# Fitting a nanobody to the ATP23 protease

This site on the mitochondrial inner membrane protease ATP23, from Neoptera, mixes greasy and charged side chains across a mostly helical surface. A binder must cover the former without stripping water from the latter and leaving them unpartnered. All structures and outcomes here come from computation, not from measurement.

Target: MEFLFEDKPIKNEEKKTEENIKSPSKNDSGREWGYDLYPERRGKVSHSLMEIIFQGKGTEDVDKIKCERNVYKCIKQSPLVKLMLAALKSSGCTVDIRRHIACEECDIKVSGGYDPVLNQVIVCQNVAKKESIVQGVLTHEFIHMFDYCQNKLDFKNLDHLACTEIRAANLAHCSFVSAFLQGDASLFNIKEAHQNCVKTKALESVLAVRNVSKNDAIDAIERVFSKCYNDLEPIGRRIRRNSEDIFKAFKEAPYYGYDTDL

Starting nanobody: QVQLVESGGGLVQAGGSLRLSCAASGRTDRITMVGWFRQAPGKERDIVAAINVDFGTTYYADSVKGRFTISRDNAKNTVYLQMNSLKPEDTAVYYCNALLSLGIGGEYAQSWGQGTQVTVSS

Predicted starting complex, target first:
Amino acid sequence: MEFLFEDKPIKNEEKKTEENIKSPSKNDSGREWGYDLYPERRGKVSHSLMEIIFQGKGTEDVDKIKCERNVYKCIKQSPLVKLMLAALKSSGCTVDIRRHIACEECDIKVSGGYDPVLNQVIVCQNVAKKESIVQGVLTHEFIHMFDYCQNKLDFKNLDHLACTEIRAANLAHCSFVSAFLQGDASLFNIKEAHQNCVKTKALESVLAVRNVSKNDAIDAIERVFSKCYNDLEPIGRRIRRNSEDIFKAFKEAPYYGYDTDL
Amino acid sequence: QVQLVESGGGLVQAGGSLRLSCAASGRTDRITMVGWFRQAPGKERDIVAAINVDFGTTYYADSVKGRFTISRDNAKNTVYLQMNSLKPEDTAVYYCNALLSLGIGGEYAQSWGQGTQVTVSS
Repeated sequence: MEFLFEDKPIKNEEKKTEENIKSPSKNDSGREWGYDLYPERRGKVSHSLMEIIFQGKGTEDVDKIKCERNVYKCIKQSPLVKLMLAALKSSGCTVDIRRHIACEECDIKVSGGYDPVLNQVIVCQNVAKKESIVQGVLTHEFIHMFDYCQNKLDFKNLDHLACTEIRAANLAHCSFVSAFLQGDASLFNIKEAHQNCVKTKALESVLAVRNVSKNDAIDAIERVFSKCYNDLEPIGRRIRRNSEDIFKAFKEAPYYGYDTDL
Repeated sequence: QVQLVESGGGLVQAGGSLRLSCAASGRTDRITMVGWFRQAPGKERDIVAAINVDFGTTYYADSVKGRFTISRDNAKNTVYLQMNSLKPEDTAVYYCNALLSLGIGGEYAQSWGQGTQVTVSS
């Protein structure tokens, strides 16, 4: 699959014909691995009466409203989300919220995704039910959009995918890790604990979206880890839980040329 | 919903060896790390060794470095602690702990085994 890159997302480009959007190829699961996790991306989803009765289907509209409300709150109130939007705008890839962010139902294994064909961040309305989780999802997927915008991400290249997933985990998810690693640091280096979290989350993300062996994904992560773990653009800091790091990153953004007064 | 079963504990003379096993069952696909902890009478539970089950990275307490080796058999979903050159101060109940990932944006959960007694006589 080739990258689709849009320098200026404008509304008339949102109405482009299907010939401007690459379709999944026909073979076993399609060549676009991971689409099984995003049923709405594969075509229409309809629910039989039996699914409504026995599986609890039919709550999607309520979940969608709640998801969209949480996305709105993050855009208006989250310094981290605002920073990512500013960085994307300064890079020539301005986010149109209605075109580029979609709340939809996903497989329970994922909380979000990035669709490079449609240039859309996916927030999984059935999984990401809290504002804090939606903030993490938006930040994670905006890192992918940023890497794509910067021409640093070819989705066909496993090392590029591993790199963007390391960066997303590092900047969006890992602040401190488990009880193994939260005790007396004399046995475990806090840096090693953090790196373990980043590697684990990156591995889960690569395997969710790419049909490769676990060993191949591990090897890719190890090849690129040092470079990608230390690449903090555009946030500029690793964000510690319950710290001022988010606000410091937001205040520092103008020095990198990002206009945070969106 | 991971169950952990420890085995291999017992009584051994100082300088001897034991191999502990931690067999995992259930949702083992969520396990990211396995660690061994020990608790001596009147003391707090301390970490001994840990392994990342995917990347193979190992961690050891200073008190056991060079004497203990943690390893994993992925096919059997089992983690081992080879304990060599045992000392009386290694006497404790040894617990296996599995760290489970609750998804990419999720937190972690832990599952504990029942414990196995190791006694090192002088």

Numbering is sequential along each chain rather than by an antibody scheme. Each mutant is built from, and compared with, the best design so far, called the incumbent. CDR1, CDR2 and CDR3 are the nanobody's binding loops.

## V34A, A98L and I104R

The binder's Val34, in CDR1, grazes target Phe180, while Ala98, in CDR3, has no lasting contact. Ile104, also in CDR3, rests against target Glu204 and Ser205 and hydrogen-bonds through its backbone to Lys201.

Once these edits are introduced, the nanobody becomes a far weaker binder in the prediction. No reliable pose emerges, so the contacts cannot identify a culprit.

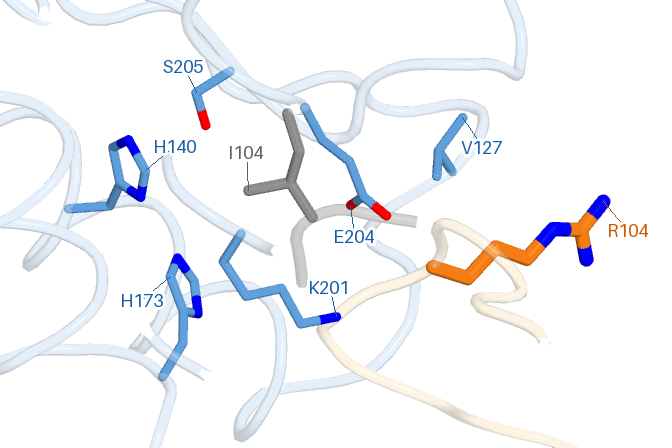
I104R laid onto the incumbent's pose near target Lys201, Glu204 and Ser205, with the old side chain gray, the new one orange and target residues blue. Here and below, any dashes link polar atoms that lie close in one sampled model; some don't hold up in repeat predictions, and the text doesn't count them.

## T32N, G103Q and E107W

Thr32, in CDR1, touches target Thr200. In CDR3, the Gly103 backbone hydrogen-bonds to target Lys201, and Glu107 forms a salt bridge with target Arg241.

Against the target, this mutant shows essentially no predicted change from the incumbent. The pose shifts, Asn32 adds a hydrogen bond to target Glu204, and Gln103 bonds to the backbone of target Ile108. Trp107 finds no steady partner. The new bonds may offset the lost salt bridge.

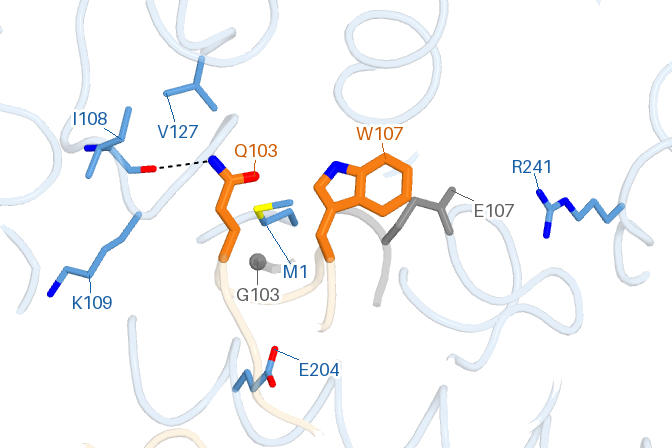
G103Q and E107W, with target Ile108, Lys109, Glu204 and Arg241.

## I104V, G105S and E107Y

In CDR3, Ile104 lies against target Glu204 and Ser205, Gly105 brushes target Ser111 and His173, and Glu107 pairs with target Arg241.

This variant is predicted to bind the target worse, and its pose is uncertain. Losing the charge at position 107 may contribute, but the edits cannot be separated.

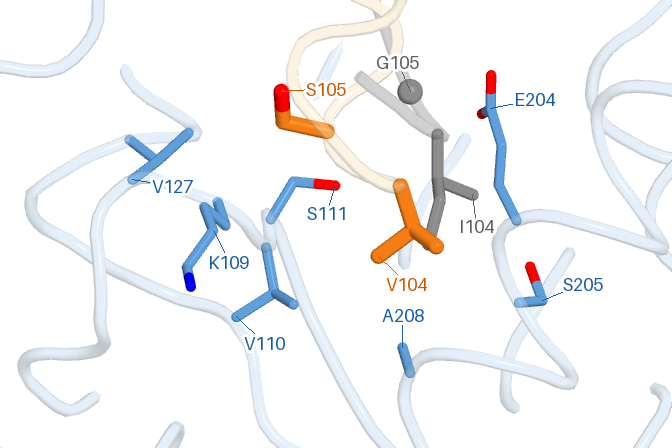
I104V and G105S, with target Ser111, Glu204 and Ser205.

## F55K, G103D and G106E

Phe55, in CDR2, nestles among target Lys199, Leu203, Ile218, Ile221 and Glu222. The backbones of CDR3's Gly103 and Gly106 bond to target Lys201.

With these edits, the nanobody is expected to become a much weaker binder, and it has no dependable pose. Lysine probably suits the greasy patch poorly, though replacing flexible glycines could also strain CDR3.

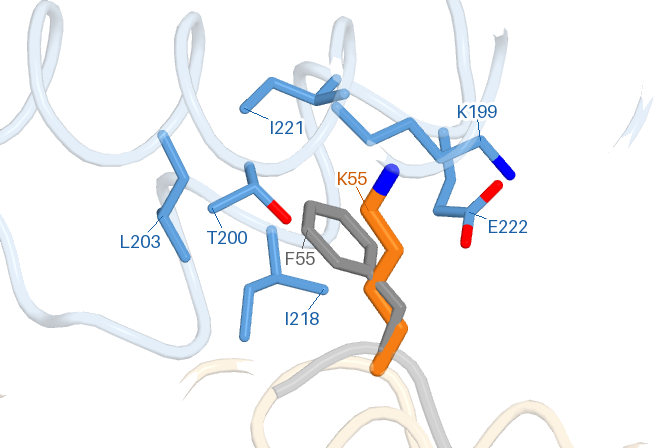
F55K laid onto the incumbent's pose, with target Leu203, Ile218 and Ile221.

## E107L

This edit removes only the binder's Glu107, the partner of target Arg241.

The computed result is a large regression from the incumbent, without a trustworthy pose. Leucine cannot pair with arginine, which suggests that the salt bridge matters unless other changes compensate, as they may in the E107W mutant.

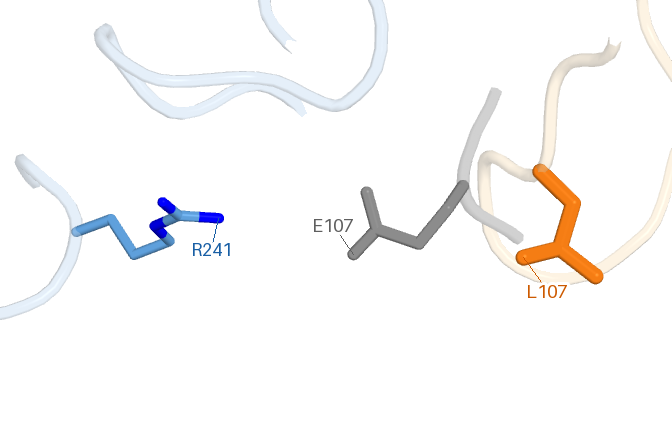
E107L, with target Arg241.

## V34I

The binder's Val34 makes only glancing contact with target Phe180.

The V34I variant is modelled as binding worse. Its pose is unresolved, so contacts offer no explanation. One possibility is that valine's size suits the nanobody's own packing.

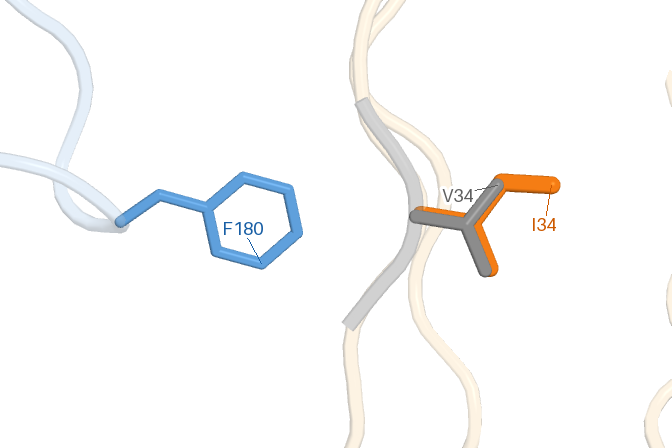
V34I, with target Phe180.

## D54Y, I104D and G105L

Asp54, in CDR2, touches target Leu203 and forms a salt bridge with Lys214. The binder's Ile104 meets target Glu204 and Ser205, while its Gly105 hardly reaches the target.

Once these edits are made, predicted binding is neither tighter nor weaker. Tyr54 lies against target Leu203 and Lys214, Asp104 keeps only the backbone bond to target Lys201, and Leu105 reaches target Ile133. That greasy contact may balance the losses, which include binder Gly106 and Tyr108 letting go of target Lys201.

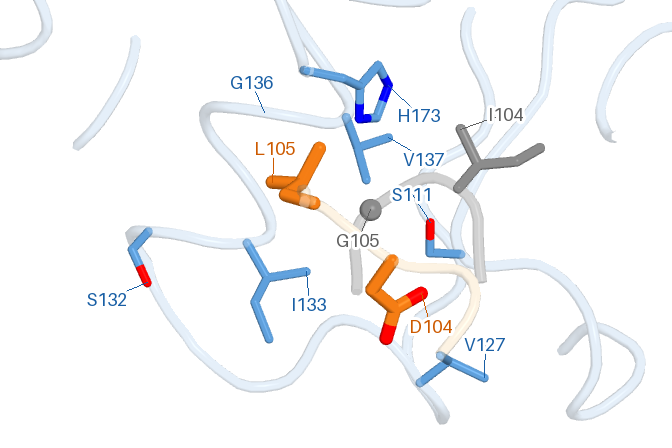
I104D and G105L, with the old binder laid onto the new pose near target Ser111, Ile133 and His173.

## D54Y

Here the binder's Asp54, which pairs with target Lys214, changes alone.

The prediction shows no real change from the incumbent. Tyrosine leans on target Leu203 and Lys214, so ring packing apparently substitutes for the charge pair.

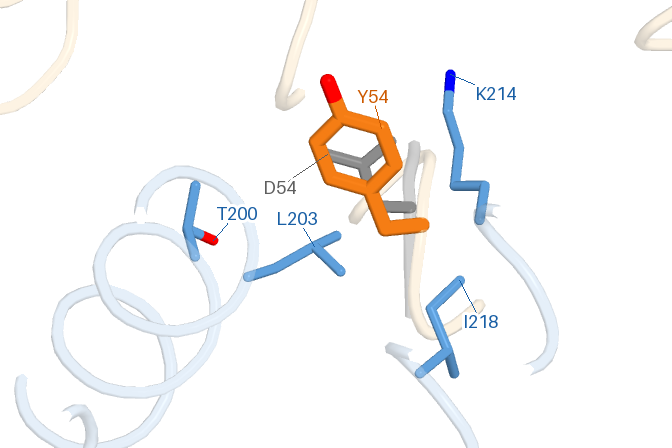
D54Y, with target Leu203, Lys214 and Ile218.

## D54F, I104D and G105L

Phenylalanine now replaces the binder's Asp54 beside target Lys214. Binder Ile104, on target Glu204 and Ser205, and the lightly engaged Gly105 change as before.

This variant is expected to bind about as well as the incumbent. Phe54 touches the same residues as tyrosine, suggesting that the hydroxyl is dispensable. In a shifted pose, Asp104 bonds to target Ser111 and forms a salt bridge with Lys201, and Leu105 meets target Ile133. Binder Gly106 and Tyr108 again lose target Lys201, perhaps cancelling the gains.

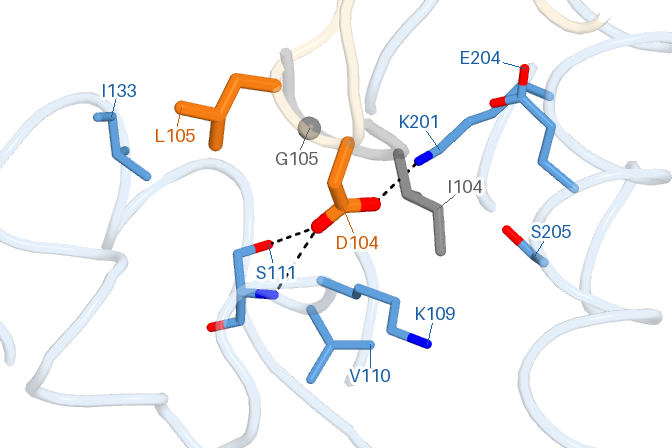
I104D and G105L, with target Val110, Ser111, Ile133 and Lys201.

## I104D

The binder's Ile104, which rests on target Glu204 and Ser205, now changes by itself.

Once I104D is introduced, modelled binding becomes far weaker, with no settled pose. Target Glu204 may repel the aspartate. The mutants that tolerate it also carry Leu105 and an aromatic residue at position 54, which may help the loop settle differently.

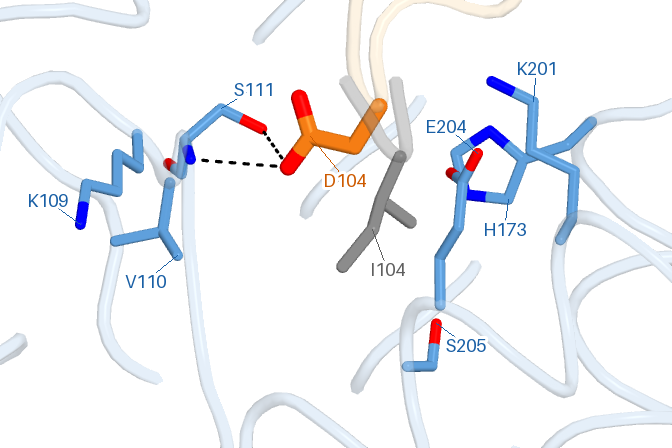
I104D, with target Lys201, Glu204 and Ser205.

## Q110R

The binder's Gln110, late in CDR3, just skims target Ala179.

For Q110R, the prediction is an improvement on the incumbent, and the edit is carried forward. Arginine lies along target Leu181 and forms a salt bridge with Asp184. Its reach and charge probably outweigh the contacts lost between binder Phe37 and target Phe180, and between binder Ile104 and target Ser205.

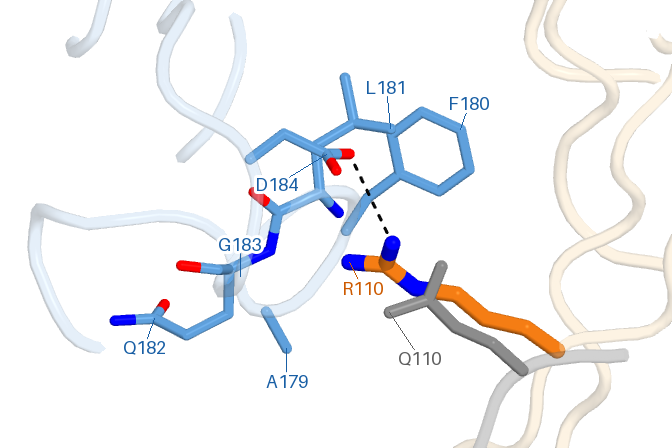
Q110R, with target Ala179, Leu181 and Asp184.

## Y59W

In the new incumbent, CDR2's Tyr59 touches target Phe188, Glu192 and Ala193 and hydrogen-bonds to the Glu192 backbone.

The Y59W variant is predicted to bind better and becomes the incumbent. Tryptophan covers target Leu187, Phe188 and Asn196, and framework Ile47 also gains contact with target Leu187. The broader ring plausibly buries enough greasy surface to repay the lost hydrogen bond.

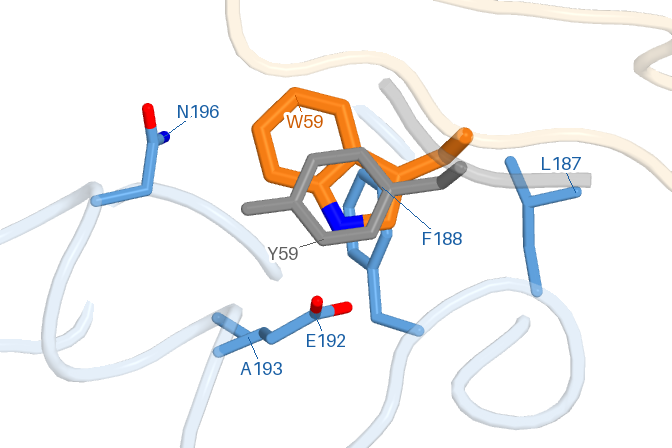
Y59W, with target Leu187, Phe188, Glu192 and Asn196.

## D54N

The binder's Asp54 still touches target Leu203 and pairs with Lys214.

With D54N in place, computed binding is neither tighter nor weaker, so aspartate stays. Asparagine sits against target Leu203 and Ile218, again suggesting that this salt bridge is replaceable.

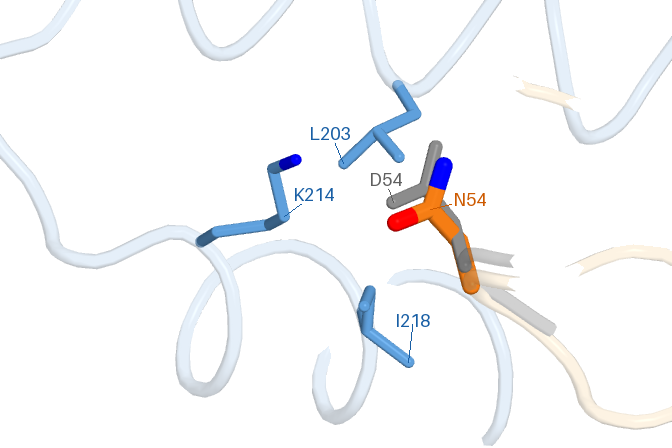
D54N, with target Leu203, Lys214 and Ile218.

## R30S, I104P and G105N

Arg30, in CDR1, grazes target Lys109. In this incumbent, Ile104 touches target Glu204, and Gly105 has no persistent contact.

The modelled result is an improvement on the incumbent, and all three edits are kept. The pose shifts, and Pro104 settles against target Val110 and Ala208. Asn105 hydrogen-bonds to target Ser111 and the backbones of Ile108 and Lys109. Ser30 has no steady partner, but the neighbouring Asp29 backbone bonds to target Lys214. Proline may brace CDR3 against the target loop, although no edit can be credited individually.

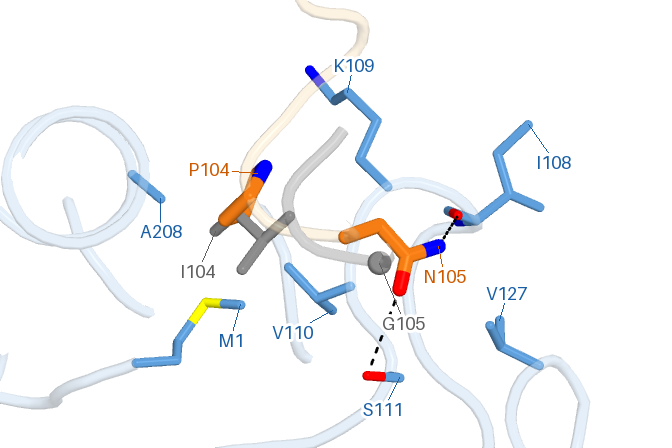
I104P and G105N, with target Ile108, Lys109, Val110, Ser111 and Ala208.

## The resulting design

The best design carries R30S, Y59W, I104P, G105N and Q110R. It is predicted to bind far better than the start, with moderate confidence in its interface.

Final nanobody: QVQLVESGGGLVQAGGSLRLSCAASGRTDSITMVGWFRQAPGKERDIVAAINVDFGTTWYADSVKGRFTISRDNAKNTVYLQMNSLKPEDTAVYYCNALLSLGPNGEYARSWGQGTQVTVSS

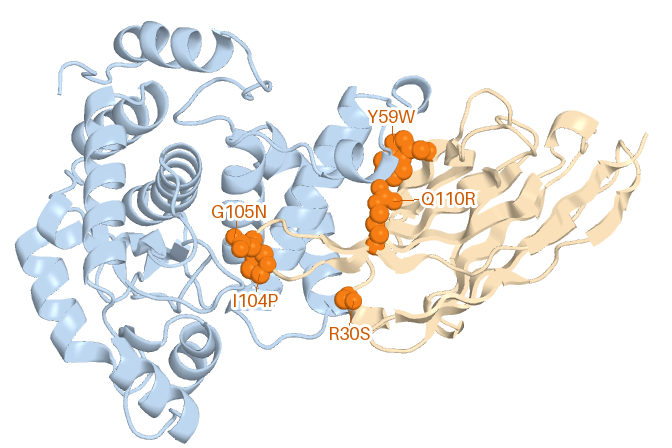
The whole complex, with the target pale blue, the binder pale orange and side chains that differ from the start as orange spheres.

## What this target wants

The predictions favor hydrophobic cover for the target's helices. Binder Phe55 sits among target Leu203, Ile218 and Ile221, while binder Met33 and Leu99 cover target Phe176 and Phe180. Single edits support a large aromatic at binder position 59 and a long, basic side chain at 110, although their partners depend on the pose. In the final model, Trp59 touches target Val177 and Asn196, and Arg110 bonds to the backbones of target Ala179 and Phe180 instead of pairing with Asp184.

Elsewhere, the favored design combines a rigid Pro104 with a polar Asn105 at the target loop around Val110. Binder Asn52 bonds to target Asn196 and Thr200, and binder Ser101 and Tyr108 bond to target Glu204. Binder position 54 accepts acidic, amide or aromatic side chains.

The predictions discourage replacing the binder's Val34, introducing Asp104 alone, or removing Glu107 without compensation. They also disfavor putting charges at positions 55, 103 and 106 together.